An arginine on one strand of the target, a DUF2771 domain-containing protein from Geodermatophilaceae, sat where the first and second CDR loops of the starting nanobody met. Beside it lay a largely hydrophobic sheet, with exposed loops and acidic residues around its edges. All the structures and binding effects described here were computed, and none was measured.

Target sequence, possibly a single domain of the protein: MSAVALLALLAGCGEDEPDAPPSVQVTVGPQDVEVQPTQYCLGGDGERYSITPPIIEVSPDSPITLTVPETVAEQGWGVQVFDDQLVEVIGEVDVESGETSFDVNSSDVVPAAFYLVVVEDKGTDCGEFSGAWPVGFIRAG

Starting nanobody: DVQLQASGGGSVQAGGSLRLSCVASQNVNDFMLIGWYRQVPGSQRERVALIFGTLPVYAGSVEGRFTISRDNAKNSIYLQMNNLKPEDSAVYYCRAVNRNDYWGQGTQVTVSS

Modelled complex:
Amino acid sequence: MSAVALLALLAGCGEDEPDAPPSVQVTVGPQDVEVQPTQYCLGGDGERYSITPPIIEVSPDSPITLTVPETVAEQGWGVQVFDDQLVEVIGEVDVESGETSFDVNSSDVVPAAFYLVVVEDKGTDCGEFSGAWPVGFIRAG
Amino acid sequence: DVQLQASGGGSVQAGGSLRLSCVASQNVNDFMLIGWYRQVPGSQRERVALIFGTLPVYAGSVEGRFTISRDNAKNSIYLQMNNLKPEDSAVYYCRAVNRNDYWGQGTQVTVSS
């Protein structure tokens, strides 16, 4: 009789902190930039955000490292390369599932100004709506 | 595979208005980039109006005259074109981008002076 005090454990955690949309980390030499998404499937709700993509100045022949959180890596992701007017898709890479990082050399992109867009694979809790993280680059020199 | 069907083009006198529509075969909310581009024969396709995330981006030549919008319930993307000029004459293409890049077939807009 009276060993019932343990049932309170099933009441769960108190405050269910809303998941914030994850960021992507962009590293170029000493630069380390946290990139916010323009859209993300947050808790089953496809949300869009008023984010101006950051613009990063890079030197020629420099590795640009894109690092995603584990949740994005498990969902799957890729990198799309756009010209600076968002007219032409000039490159596309599918990243192996589970990989949290991918390198793009700044000189492997022909125009000196371009966007890299990290894009989650489809099949989220929001169906075909998935996260996207755009970042702009200007290759100086 | 996503299909985009553009419509609403036609002939109009300068100063007039047109509304272009693009119906997608899936929810337009699924795309990180949606928009309208145009091409005059012999020229490269150019950006007219797009939404990237929530950020509308317009070509300088159309800013203040054109408005892009979406209607997720109708799987549609719209371009309201006001105060049309002869230099707006072109084939207008709608586009939607997620992991893939999809283009509509285009709709002709002709503006006579």

Numbering runs sequentially along each chain and follows no antibody scheme. That arginine was target R48. Each mutant was built on the running best, initially the starting nanobody, and all mutations were in the binder.

## Mutant 1: D30R and R99Q

D30 in CDR1 rested against target E128. R99 in CDR3 formed salt bridges with target D94 and D121, lay against V119, and made a backbone hydrogen bond to Q80. The predicted advantage went heavily to the running best.

The mutant could not be placed reliably on the target. Glutamine has no charge to offer the aspartates, a plausible cost, though D30R may have contributed.

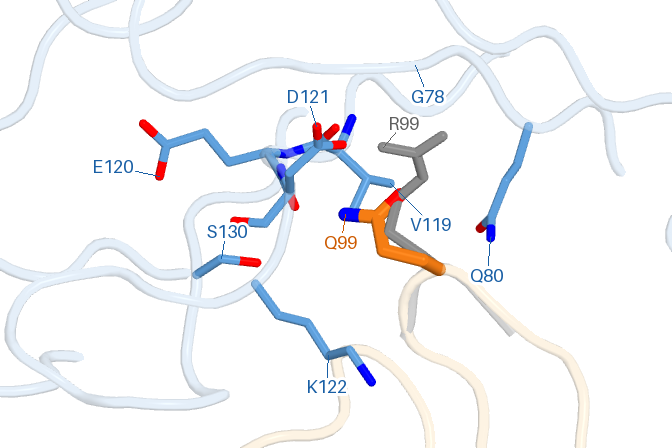
R99Q laid onto the earlier pose near target Q80, V119 and D121, with the old side chain gray, the new one orange and target residues blue. Only one of the repeated predictions is pictured each time, with dashes for its possible hydrogen bonds; the discussion ignores those that don't recur across predictions.

## Mutant 2: L50D and R95W

L50 in CDR2 leaned on target L86, while R95 in CDR3 hydrogen-bonded to the backbone of target L86 and V87. Predicted affinity declined steeply from the running best.

No dependable binding geometry emerged. Either mutation could have upset the hold on this loop: aspartate put a charge beside a leucine, and tryptophan could not reproduce arginine's spread of hydrogen-bond donors.

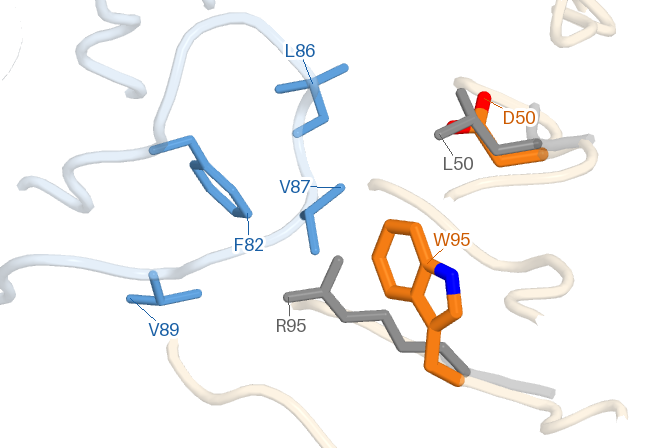
R95W and L50D superimposed on the earlier pose, with target F82, L86, V87 and V89.

## Mutant 3: G53Q and R99Y

G53 in CDR2 only grazed target T38 and R48, and R99 held the salt bridges to target D94 and D121. The pair was modelled as a large regression in binding.

The complex was too uncertain to read. Tyrosine, like glutamine, removed the charge at 99, but the side chain added at 53 was an equally possible cause.

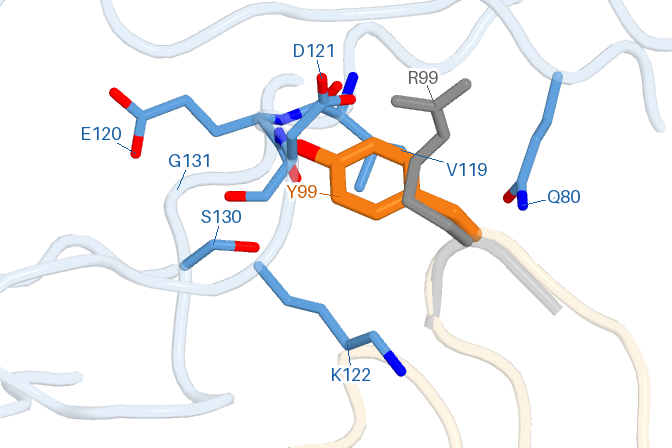
R99Y overlaid on the earlier pose beside target Q80, V119, D121 and K122.

## Mutant 4: M32I and D101S

M32 in CDR1 sat on the target's hydrophobic patch of F82, V117, V119 and A132. D101 in CDR3 touched target V89. Together the mutations were predicted to weaken binding greatly.

The mutant found no convincing placement. Isoleucine is shorter than methionine and branches near the backbone, so it may have reached the patch poorly, although its effect could not be separated from that of D101S.

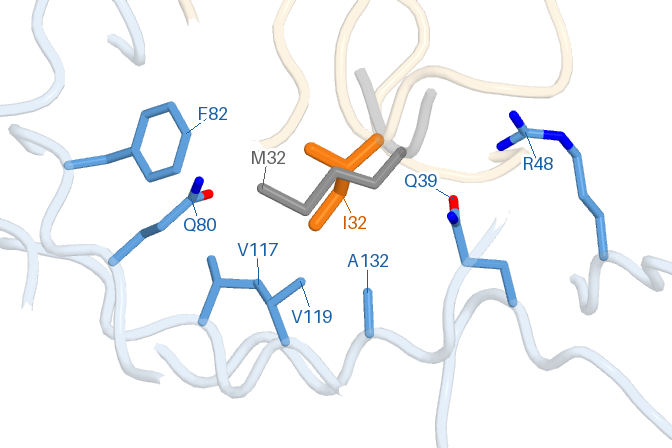
M32I beside target F82, V117, V119 and A132.

## Mutant 5: F31Y and F52G

F31 in CDR1 hydrogen-bonded to target R48 through its backbone, and F52 in CDR2 covered target L86 and P134. This was a much worse binder by prediction.

Its position on the target was unresolved. Glycine stripped away a hydrophobic contact and probably loosened CDR2. The added hydroxyl at 31 looked milder but was not tested alone.

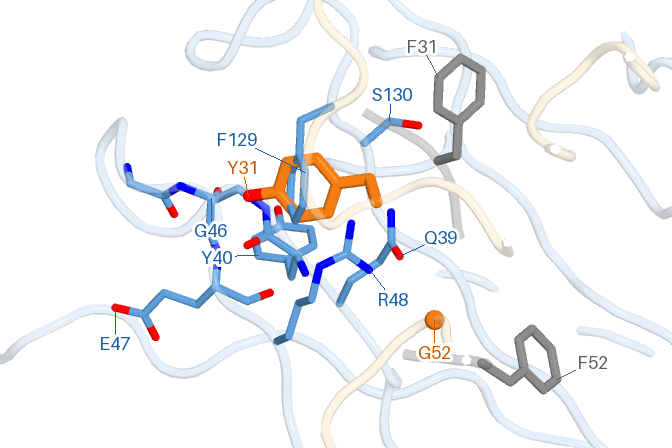
F52G and F31Y laid onto the earlier pose, with target Q39, R48, F129 and S130 among the residues drawn.

## Mutant 6: D30E

This mutation lengthened the acidic side chain that lay against target E128. The computed result was that the mutant probably bound worse.

No trustworthy pose remained. A longer acid might have pressed closer to the like charge of E128, but the contacts did not establish why so conservative a change mattered.

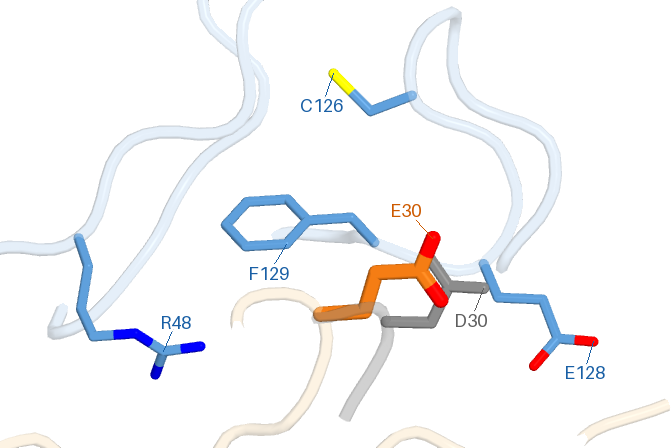
D30E near target R48, C126, E128 and F129.

## Mutant 7: G53V

Valine replaced the glycine that brushed target T38 and R48. In predicted binding, the running best came out far ahead.

The mutant had no well-defined docking position. As the sole change, G53V suggested that this spot lacked room for a side chain or needed a backbone shape that glycine adopts easily. Either would also fit mutant 3.

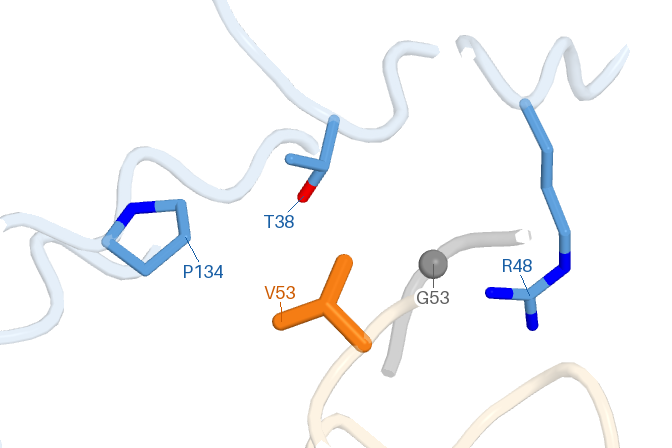
G53V with target T38, R48 and P134.

## Mutant 8: D30S and L50D

D30 bordered target E128, and L50 made a nonpolar contact with target L86. Computed affinity fell sharply below the running best.

The interface could not be modelled with confidence. L50D was shared with mutant 2, which cast suspicion on a charge next to L86, but it was never isolated and position 30 had already proved sensitive.

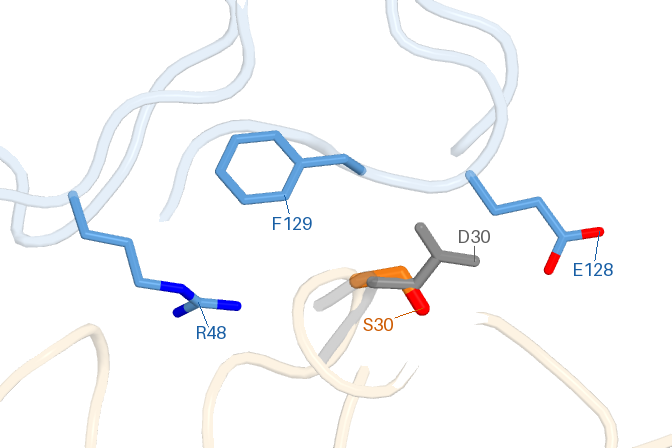
D30S superimposed on the earlier pose near target R48, E128 and F129.

## Mutant 9: Q26K and R95L

Q26 in CDR1 had only a glancing contact with target E128, whereas R95 bonded to the backbone of target L86 and V87. The prediction was a severe regression in binding.

No reliable complex formed in the model. Leucine's side chain cannot donate hydrogen bonds, so losing the arginine seemed the likelier cause, consistent with mutant 2. A role for Q26K was not excluded.

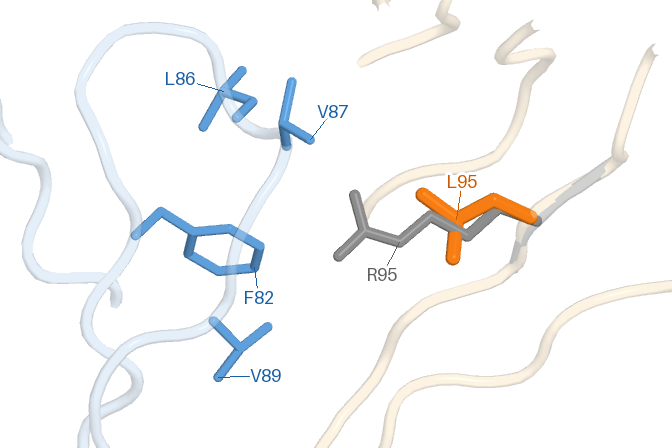
R95L overlaid on the earlier pose beside target F82, L86, V87 and V89.

## Mutant 10: T54G and N100Q

T54 in CDR2 lay against target R48 and hydrogen-bonded to S50 and the backbone of Y49. N100 in CDR3 skimmed target Q80 and K122. The pair was predicted to strengthen binding, and both mutations entered the running best.

G54 bonded to target S50 through its backbone, and binder G53 gained a backbone hydrogen bond to R48. Q100 made no lasting contact. Glycine may have let CDR2 settle more closely along the target, though neither mutation was tested alone.

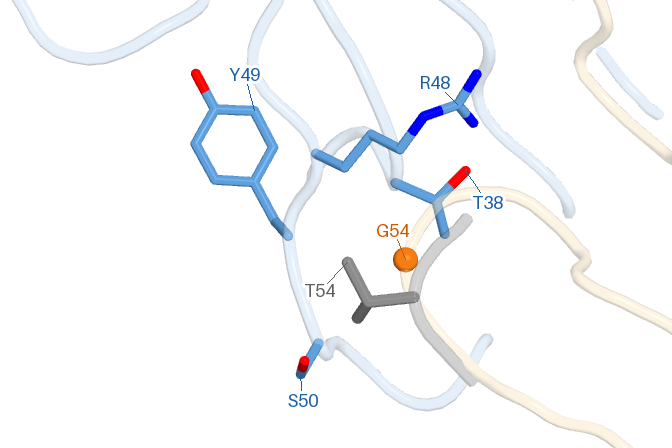
T54G beside target T38, R48, Y49 and S50.

## Mutant 11: F52L and V57M

F52 spanned target L86 and P134, while V57, also in CDR2, had no persistent contact. The result was a much better binder by prediction, and both mutations were carried forward.

L52 kept P134, and M57 reached L86. The pair apparently divided the phenylalanine's work between more adaptable hydrophobic side chains, so the credit was joint. The gain came despite lost contacts from binder N29 to F129, L33 to L86, and G54 to S50.

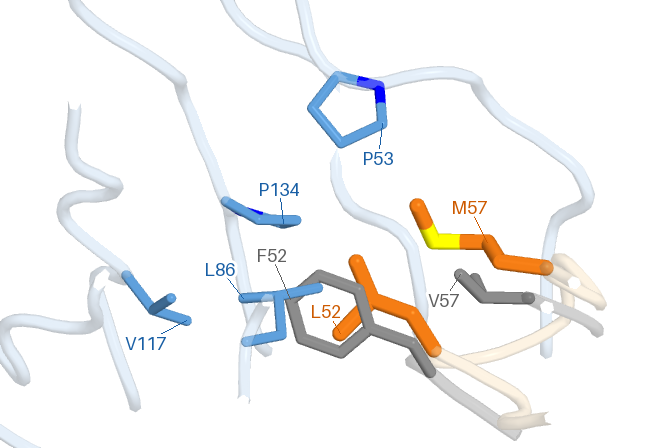
F52L and V57M with target P53, L86, V117 and P134.

## Mutant 12: L50M and D101W

L50 touched target L86, and D101 touched target V89. According to the model, this mutant probably bound far worse than the running best.

Both new residues kept those partners, and binder L52 gained contact with target P53. However, binder R95 lost its hydrogen bond to the L86 backbone. Either the bulky tryptophan or the methionine may have disturbed the fit around that loop.

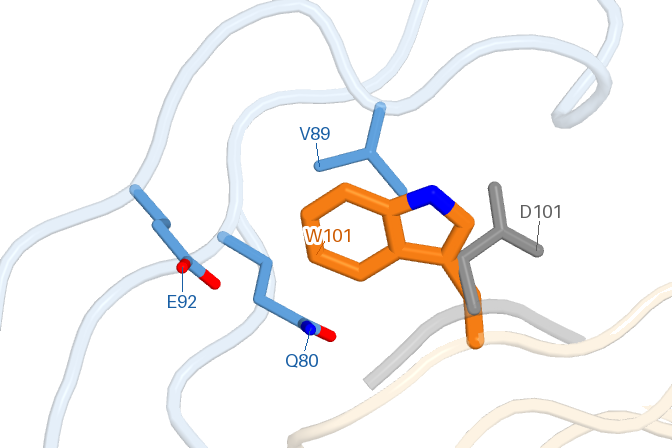
D101W near target Q80, V89 and E92.

## Mutant 13: G53D

By this stage, G53 made a backbone hydrogen bond to target R48. With aspartate in its place, predicted binding strongly favored the running best.

No credible pose was found, although an acid beside an arginine might have looked attractive. Together with the valine and glutamine mutants, this suggested that space or backbone geometry mattered more here than charge pairing.

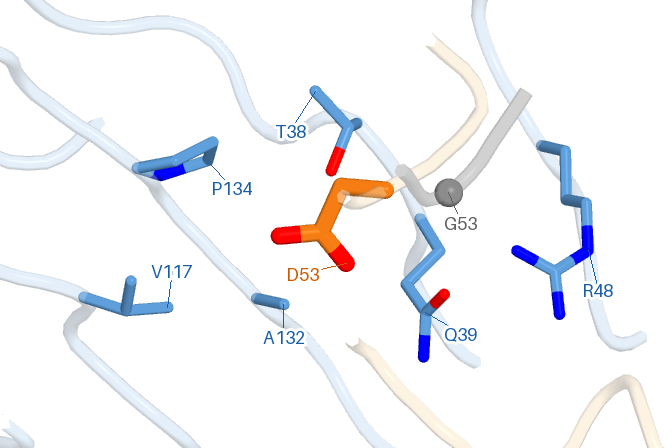
G53D among target T38, Q39, R48 and P134.

## Mutant 14: F31L and L55G

F31 bonded to target R48 through its backbone, and L55 in CDR2 lightly skirted the target from Y49 to P53. Predicted affinity showed a large decline.

L31 kept the backbone bond, while G55 only brushed Y49 and S50. Hydrogen bonds from binder Q26 to E128 and from binder N98 to Q80 disappeared. The local contacts explained little; the larger side chains may have supported the shapes of their loops.

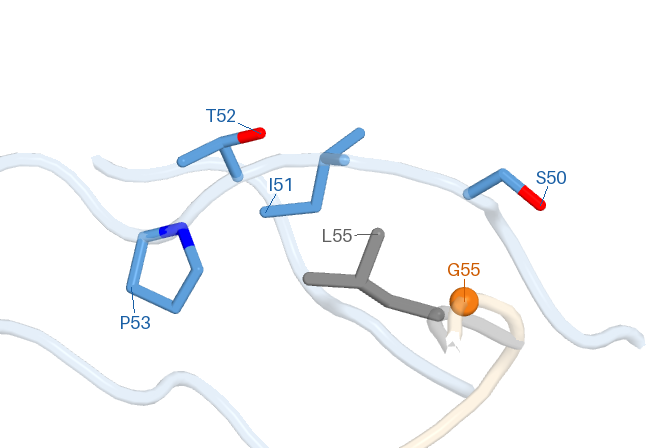
L55G alongside target S50, I51, T52 and P53.

## Mutant 15: M32Y

M32 occupied the patch formed by target F82, V117, V119 and A132. Tyrosine was a modelled improvement in binding and joined the running best.

Y32 kept all those contacts, extended to target Q39 and Q80, and hydrogen-bonded to Q80. Binder N29 regained F129, and binder L52 reached P53. Tyrosine probably suited a hydrophobic floor with a polar rim, offering reach and a hydrogen bond that isoleucine had lacked.

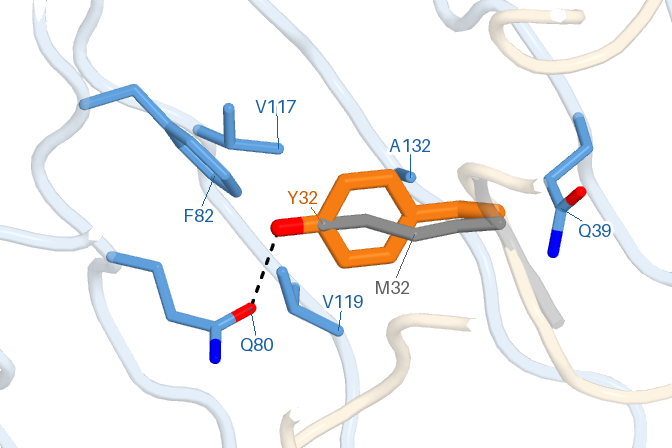
M32Y with target Q39, Q80, F82, V117, V119 and A132.

## Mutant 16: N29V and G54D

N29 in CDR1 hydrogen-bonded to target R48 through both backbone and side chain, and touched F129. G54 made a backbone-to-backbone bond with target Y49. The mutations were predicted to leave binding about unchanged, and neither was kept.

V29 retained only the backbone bond. D54 kept the Y49 bond and nestled against R48, Y49 and S50. Binder D30 gained a salt bridge to R48 and contact with F129, while F31 lost its bond to R48. Gains and losses may have cancelled.

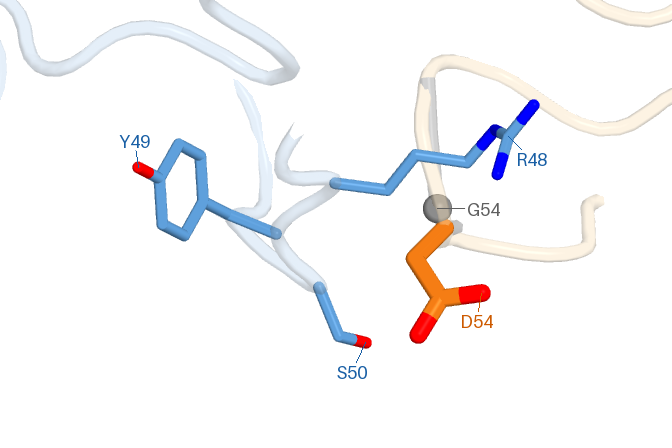
G54D beside target R48, Y49 and S50.

## The best design and what the target wanted

Mutant 15 was the best overall, carrying M32Y, F52L, T54G, V57M and N100Q. It had a confidently modelled interface and was predicted to bind far better than the start.

Final sequence: DVQLQASGGGSVQAGGSLRLSCVASQNVNDFYLIGWYRQVPGSQRERVALILGGLPMYAGSVEGRFTISRDNAKNSIYLQMNNLKPEDSAVYYCRAVNRQDYWGQGTQVTVSS

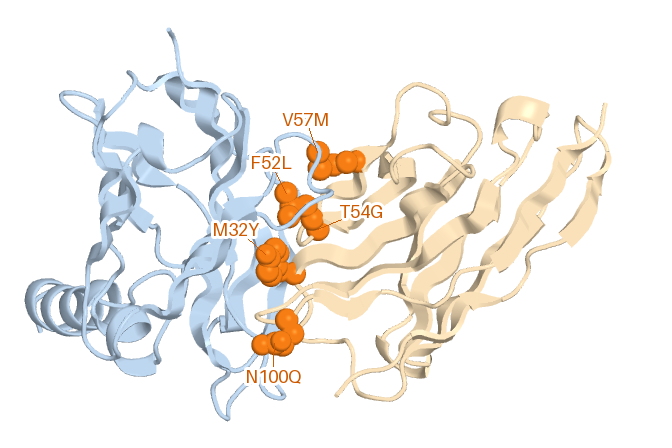
The final complex, with the target pale blue, the binder pale orange and side chains that differ from the start as orange spheres.

The predictions favored tyrosine at binder position 32, covering the hydrophobic sheet and bonding to target Q80. They also favored aliphatic or methionine side chains around the neighboring loops: binder L33, L50 and M57 on target L86, and binder L52 on P53 and P134.

Among polar contacts, they favored keeping binder R95 on the backbone of target L86 and V87, and binder R99 against D94 and D121, although neither arginine was mutated alone. Framework Y37 and R47 bonded to the L86 backbone and Q85 respectively but went untested. Target R48 was held by binder N29 and the F31 backbone, and binder D30, which finally bonded to target S130, was best left as aspartate.

The clearest predicted liability was any tested side chain at binder position 53, whereas 54 appeared more tolerant. With less certainty, the predictions argued against charge at 50, bulk at 101, trimming 31 and 55 together, and glycine at 52.